# Side-chain substitutions in a nanobody directed at an HNH nuclease domain-containing protein

The target is an HNH nuclease domain-containing protein, possibly represented here by a single domain, and the binder is a nanobody.

Target sequence: MFDVRYDPDVPGCLSNSKGEQLAVLQGEYFKWNGGSAHRIVWEGFNGRIPDGYMIDHINRNKQDNRIENLRMVTRSQNVHNSKRERADGMPKGITARQQDFKILVHKDCKRYVRYAPTLAEAIKVREELVESLGLSAYYVDSVA

Starting nanobody: EVQLVESGGGLVQAGGSLRLSCVASGITFSYGLMAWYRQPPGNERDWVATIAFDITRYADSVKGRFTVSRDNAKNTLYLQMNSLEPEDTATYYCWDGYNEIWGQGTLVTVSS

Predicted starting complex, target first:
């Protein structure tokens, strides 16, 4: 078991139970346990990062790994700042809520609602739901 | 593969208490996102409580009555439920955000 805590007051935002800094700055990013600390912080709060997505620093300070400064973005959003994407950056039919994700699909004047704890799971749930309803062609996400 | 097994559900009178357990088999993040959800009869699954690192969060309907905790040495997530109300009747599900898996659920019935 890893002895790691989220600690916004230490560089890299990861400490052990004694309060000692765990992440070490390597290049532009803090690293810990074979990975980028900002990804570890985000995954600790939000779960698995889906393929085709990255974790971005909102204020563009790559050393500021506080959870409120992290967001999940598509590769296209991160590279090109596309204005065609949904305002919230979410896949079609998926809305972020405070602690989870809502999936909403319409067919034949009926609403199909599901919930999932992470964005990755919400995408899987949506894919299963739209497939069962014969709507897969209408729910294709952009992938760069 | 990680599997989650909930236990501790049952019949309890209003005002009573129960402690639910969720035992993870296999490898889990010791600091990662885990949660409790519940599905009342005939209703959608609703979020109850979350733990991520050592930080806990609760739905407003259970705040002050329910406590989520985990024992990493036992790979076990707990939900302590106090001051139970009939509206707390539901199947309770454990969820692990790193492996993206659900348990099979444990039924809690609160009688008036």
């Amino acid at each position: 078991m890893f002895d790691v805590r989220y600690d916004p007051d230490v560089p890299g935002c990861l400490s052990n139970s004694k309060g000692e800094q765990l992440a070490v700055l390597q290049g532009e990013y803090f690293k810990w346990n074979g990975g980028s600390a900002h990804r570890i912080v985000w995954e600790g709060f939000n779960g698995r990062i889906p393929d085709g997505y990255m974790i971005d620093h909102i204020n563009r300070n790559k050393q500021d790994n506080r959870i409120e400064n992290l967001r999940m973005v598509t590769r296209s959003q991160n590279v090109h700042n596309s204005k065609r994407e949904r305002a919230d950056g979410m896949p079609k039919g998926i809305t972020a809520r405070q602690q989870d994700f809502k999936i909403l699909v319409h067919k034949d004047c009926k609403r199909y609602v599901r919930y999932a704890p992470t964005l990755a799971e919400a995408i899987k749930v949506r894919e299963e739901l739209v497939e069962s309803l014969g709507l897969s062609a209408y729910y294709v996400d952009s992938v760069a | 593969e990680v599997q989650l097994v909930e236990s501790g559900g049952g019949l309890v009178q209003a005002g009573g208490s129960l402690r639910l357990s969720c035992v993870a088999s296999g490898i889990t993040f010791s600091y990662g996102l885990m949660a409790w959800y519940r599905q009342p009869p005939g209703n959608e699954r609703d979020w109850v409580a979350t733990i991520a690192f050592d930080i806990t969060r609760y739905a407003d309907s259970v705040k002050g009555r329910f406590t989520v905790s985990r024992d990493n040495a036992k790979n076990t997530l707990y939900l302590q439920m106090n001051s139970l109300e009939p509206e707390d009747t539901a199947t309770y599900y454990c969820w692990d955000g790193y492996n993206e898996i659900w348990g099979q659920g444990t039924l809690v019935t609160v009688s008036s």

The site spans the target's N-terminal loop, a helix ending in Gly44, Phe45 and Asn46, the loop that follows, and a separate region around Pro117 and Glu121. Residues are numbered sequentially along each chain, without an antibody numbering scheme. All structures and outcomes described here come from computational prediction and assessment of the interface, and none is measured.

## 1. Serine 30 to arginine and tyrosine 98 to valine

The binder's Ser30, in CDR1, hydrogen-bonds to the backbone of target Phe2, while its Tyr98, in CDR3, only grazes target Arg48. Compared with the starting design, the double variant is predicted to bind more weakly.

Arg30 rests against target Met1 without the hydrogen bond, and Val98 makes only glancing contacts. The binder's Asn72 and Trp95 also lose their packing. Neither substitution can be blamed individually.

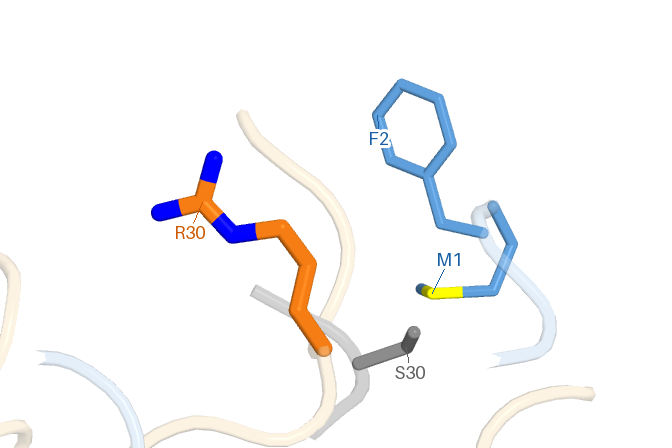
Serine 30 to arginine beside target Met1 and Phe2, with the old side chain gray, the new one orange and target residues blue. The close-ups each come from a single predicted structure, whose polar contacts are dashed; the discussion ignores those that don't recur across predictions.

## 2. Glycine 32 to alanine

The binder's Gly32, in CDR1, lightly brushes target Gly44. According to the model, alanine here probably impairs recognition of the target.

The methyl group adds no substantial contact, and the neighboring binder Leu33 loses its backbone hydrogen bond to Gly44. Glycine may permit a loop conformation that brings the two backbones together.

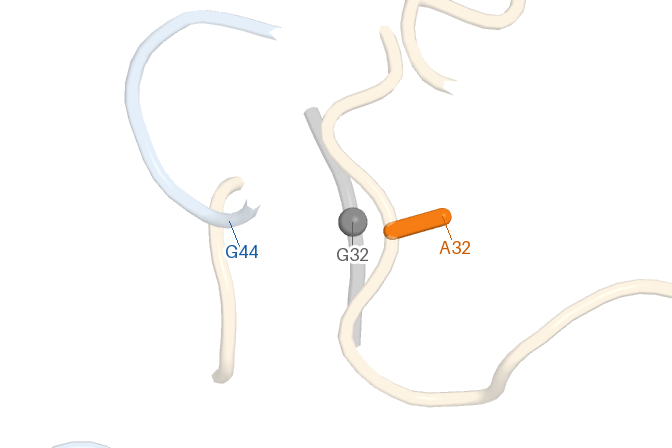
Glycine 32 to alanine beside target Gly44.

## 3. Glutamate 100 to glycine

The binder's Glu100, in CDR3, forms a salt bridge with target Arg48 and hydrogen-bonds to the backbone of target Glu121, close to that residue's like charge. The glycine variant behaves in the prediction much like the starting design, which is retained.

Gly100 gives up these interactions, and binder Gly97 loses its backbone hydrogen bond to Arg48. Relief of charge repulsion may compensate, as may new salt bridges from binder Glu44 to target Arg97 and Lys102.

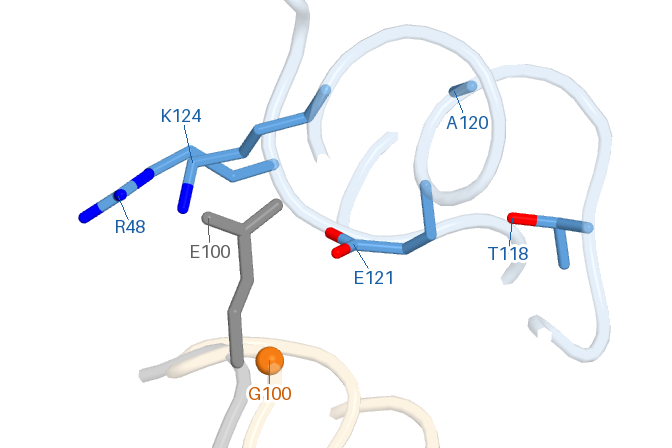
Glutamate 100 to glycine near target Arg48, Glu121 and Lys124.

## 4. Leucine 33 to alanine and alanine 52 to arginine

The binder's Leu33, in CDR1, packs against target Phe45 and Asn46 and makes the backbone hydrogen bond to Gly44. Its Ala52, in CDR2, also touches Phe45. With both substitutions, predicted affinity falls far below that of the starting design.

The model cannot place this variant reliably. Shrinking leucine could remove useful packing, and a long, charged arginine could crowd Phe45, but their effects are not separated.

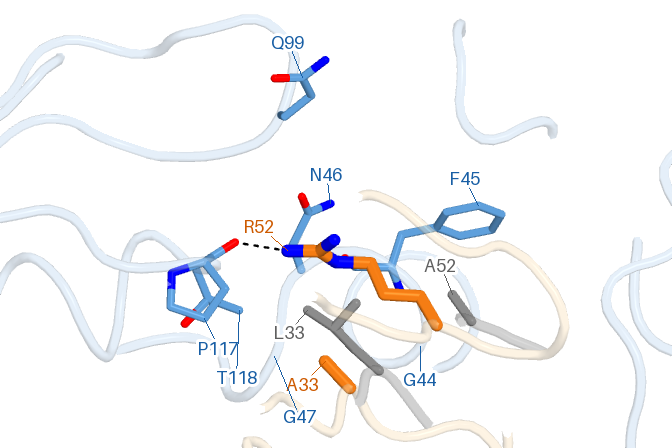
Alanine 52 to arginine and leucine 33 to alanine near target Gly44, Phe45 and Asn46.

## 5. Phenylalanine 53 to leucine

The binder's Phe53, in CDR2, lies against target Arg5, Tyr6, Leu14, Val41, Gly44 and Phe45. Given leucine here, the model expects greatly diminished binding.

No dependable binding arrangement emerges. Leucine is hydrophobic but lacks a broad, flat ring, which suggests that shape matters in this largely nonpolar pocket.

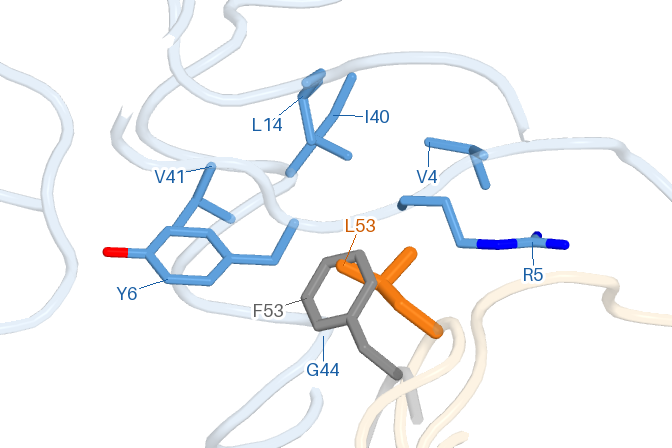
Phenylalanine 53 to leucine among target Tyr6, Leu14, Val41 and Gly44.

## 6. Tyrosine 31 to phenylalanine

The binder's Tyr31, in CDR1, packs against target Phe2, Val4, Trp32, Ile40 and Gly44. The phenylalanine variant's predicted affinity decreases.

Phe31 keeps these contacts except Trp32. Elsewhere in the binder, Trp95 loses packing while Leu33 and Trp47 gain some. Removing the hydroxyl may shift how the nanobody sits, although the contacts give no clear cause.

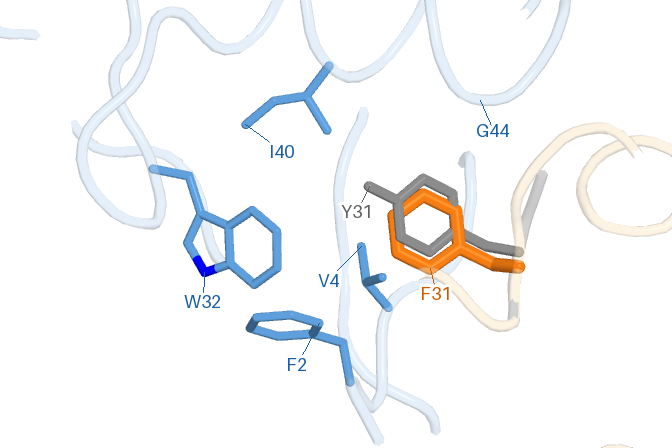
Tyrosine 31 to phenylalanine among target Phe2, Val4, Trp32 and Ile40.

## 7. Phenylalanine 53 to glycine

This round removes the binder's Phe53 ring from between target Tyr6, Val41 and Phe45. Against the best design so far, still the starting sequence, the variant is predicted to bind far more weakly.

Its position on the target is uncertain. Glycine presumably leaves the pocket empty and makes CDR2 more flexible.

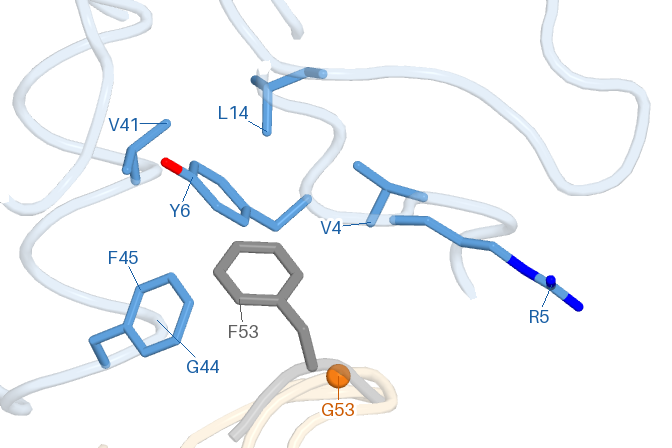
Phenylalanine 53 to glycine, overlaid on the earlier design's pose, near target Tyr6, Val41 and Phe45.

## 8. Serine 30 to phenylalanine

The binder's Ser30 is now replaced alone, removing the hydroxyl that bonds to the backbone of target Phe2. According to the model, phenylalanine probably enhances recognition, and this variant becomes the best design so far.

Phe30 itself makes no persistent target contact. Instead, binder Phe29 gains packing on target Glu43 and Gly44, binder Tyr98 settles against Glu43, and binder Tyr31 leaves Gly44. The benefit appears indirect, perhaps through a rearrangement of CDR1.

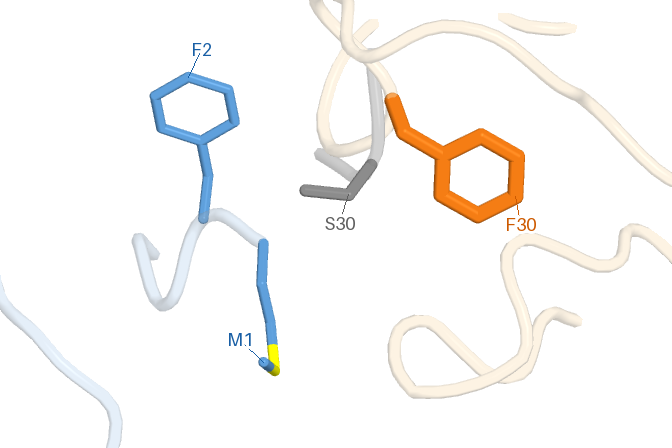
Serine 30 to phenylalanine near target Met1 and Phe2.

## 9. Tyrosine 98 to valine

With Phe30 carried forward, the binder's Tyr98 packs against target Glu43. The valine variant behaves as a severely compromised binder in the prediction.

Val98 only skims target Glu43, Gly47 and Arg48, and binder Phe29 loses its new contacts. Valine is probably too short to replace tyrosine, whose placement may also support Phe29.

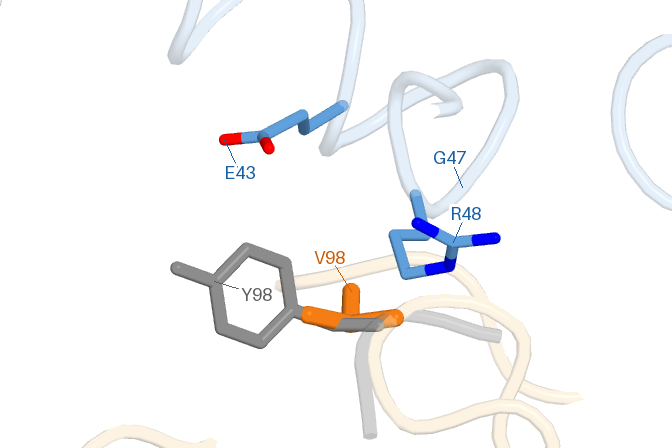
Tyrosine 98 to valine near target Glu43, Gly47 and Arg48.

## 10. Phenylalanine 53 to methionine

The binder's Phe53 still contacts the pocket formed by target Arg5, Tyr6, Leu14, Val41, Gly44 and Phe45. With methionine, modelled affinity drops sharply relative to the best design so far.

Met53 reaches Tyr6, Gly44 and Phe45 but misses the rest. A flexible chain apparently fills this space less well than a rigid ring.

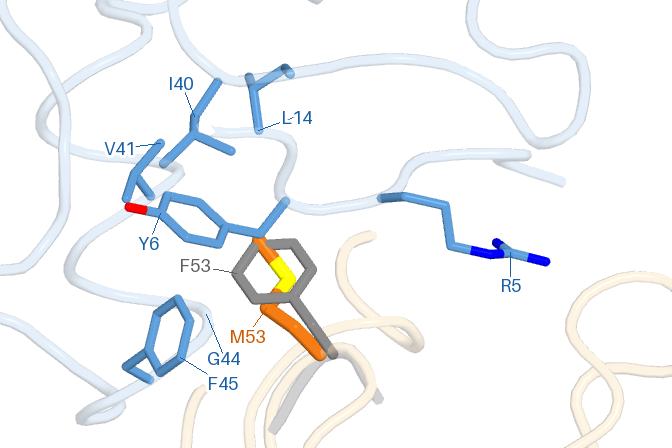
Phenylalanine 53 to methionine among target Tyr6, Leu14, Val41 and Phe45.

## 11. Tyrosine 31 to serine and tyrosine 98 to tryptophan

The binder's Tyr31 now contacts target Phe2, Val4 and Trp32, and its Tyr98 lies on target Glu43. Given both substitutions, the model expects much poorer binding.

Neither new side chain makes more than slight contact, and binder Phe29 again loses Glu43 and Gly44. Greater aromatic bulk at position 98 does not preserve the packing in this pairing.

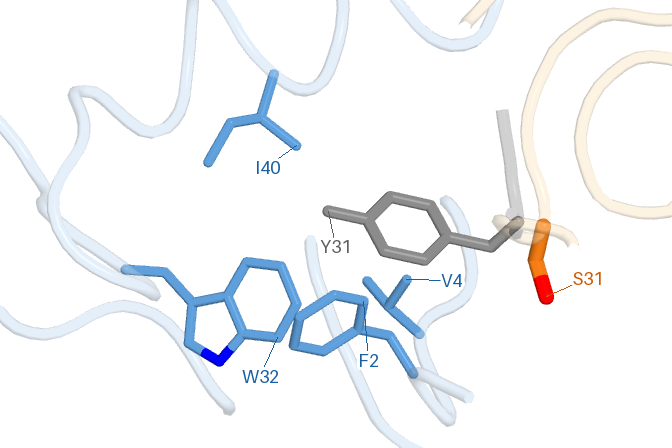
Tyrosine 31 to serine near target Phe2, Val4, Trp32 and Ile40.

## 12. Tyrosine 31 to serine

Here serine alone replaces the binder's Tyr31, which packs on target Phe2, Val4 and Trp32. Predicted affinity decreases, though less than with the double substitution.

Ser31 hydrogen-bonds to the backbone of Phe2, which apparently does not repay the lost packing in this background. Comparison with round 11 suggests that Trp98 imposes an additional cost.

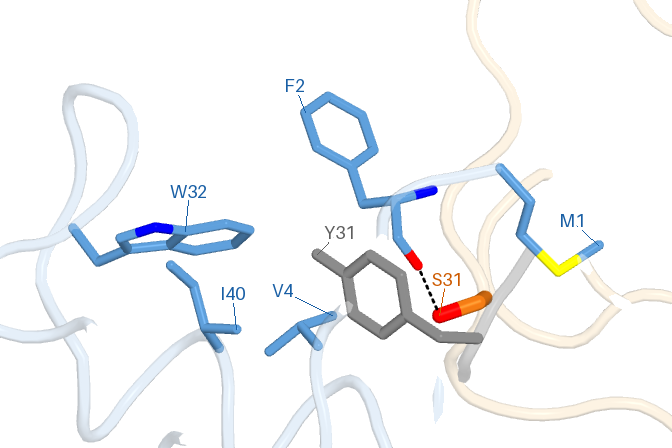
Tyrosine 31 to serine near target Met1, Phe2, Val4 and Trp32.

## 13. Tryptophan 95 to arginine

The binder's Trp95, in CDR3, rests against target Pro117. Compared with the best design so far, the arginine variant is predicted to bind more tightly, and it is carried forward.

Arg95 packs against target Glu121 and forms a salt bridge with it, so charge complementarity with this acidic helix face is the likely benefit. The interface also shifts: binder Leu33 reaches Glu121, while binder Phe53 loses target Leu14 and Val41.

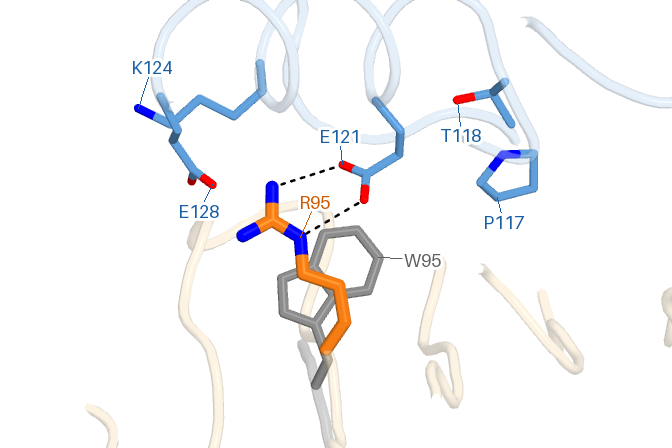
Tryptophan 95 to arginine near target Pro117, Glu121 and Glu128.

## 14. Tyrosine 31 to alanine and glutamate 100 to tryptophan

The binder's Tyr31 now packs on target Phe2 and Val4. Its Glu100 contacts target Arg48 and forms a salt bridge with target Lys124. According to the model, the pair of substitutions probably enhances recognition, and both are kept.

Ala31 makes little contact, whereas Trp100 spreads across target Arg48, Pro50 and Lys124. An indole ring suits proline and the long hydrocarbon portions of basic side chains. This may outweigh the lost interactions, but neither substitution is tested alone.

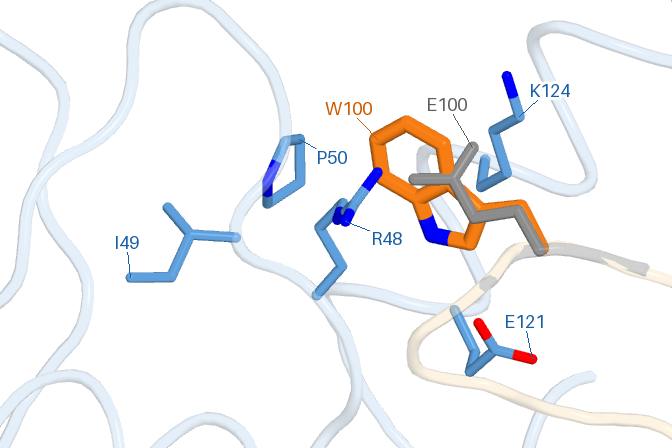
Glutamate 100 to tryptophan near target Arg48, Pro50 and Lys124.

## 15. Phenylalanine 53 to proline

The binder's Phe53 now touches target Arg5, Tyr6, Gly44 and Phe45. The proline variant behaves in the model as a far poorer binder than the best design so far.

No reliable complex is obtained. Like the other replacements here, proline lacks the aromatic surface, and it may also distort CDR2.

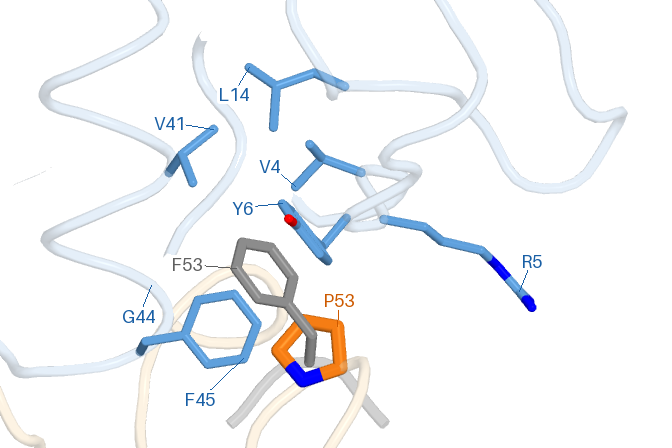
Phenylalanine 53 to proline, overlaid on the earlier design's pose, near target Arg5, Tyr6, Gly44 and Phe45.

## The resulting design and what the target favors

The best design overall comes from round 14 and carries Phe30, Ala31, Arg95 and Trp100. Its interface is confidently modelled, and it is predicted to bind far better than the starting nanobody.

Final nanobody: EVQLVESGGGLVQAGGSLRLSCVASGITFFAGLMAWYRQPPGNERDWVATIAFDITRYADSVKGRFTVSRDNAKNTLYLQMNSLEPEDTATYYCRDGYNWIWGQGTLVTVSS

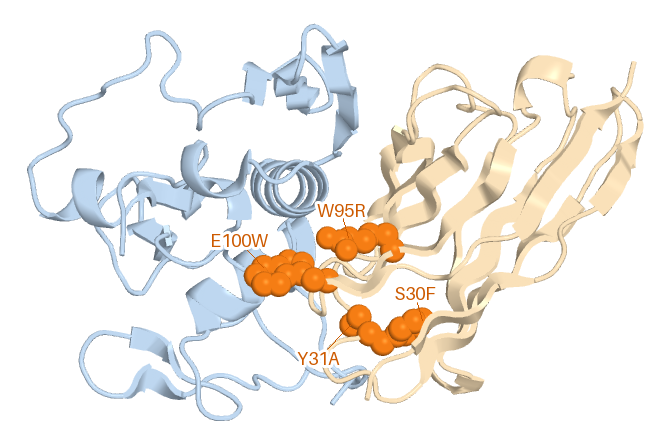
The final complex, with the target pale blue, the binder pale orange and side chains that differ from the start shown as orange spheres.

The predictions favor a binder that grips the target's Gly44–Phe45 helix end with aromatic side chains. Binder position 53 needs phenylalanine against target Tyr6 and Phe45, since leucine, methionine, glycine and proline all fare much worse. Binder Tyr98 covers target Glu43 and Arg48, and binder Phe29 lies on target Val4, Ile40, Glu43 and Gly44, apparently helped by phenylalanine at position 30. Backbone hydrogen bonds from binder Leu33 to target Gly44 and from binder Gly97 to target Arg48 complete this region.

Beyond it, the predictions favor a positive charge at binder position 95, where arginine pairs with target Glu121 and Glu128 in the final model. A broad ring at position 100 fits over target Arg48, Pro50 and Lys124, while the binder's framework Trp47 covers target Tyr115 to Pro117.

The models discourage alanine at binder position 32, valine and probably tryptophan at 98, and Ala33 combined with Arg52. Position 31 appears to depend on context: replacing tyrosine alone lowers predicted affinity in earlier backgrounds, yet alanine is accommodated alongside Arg95 and Trp100.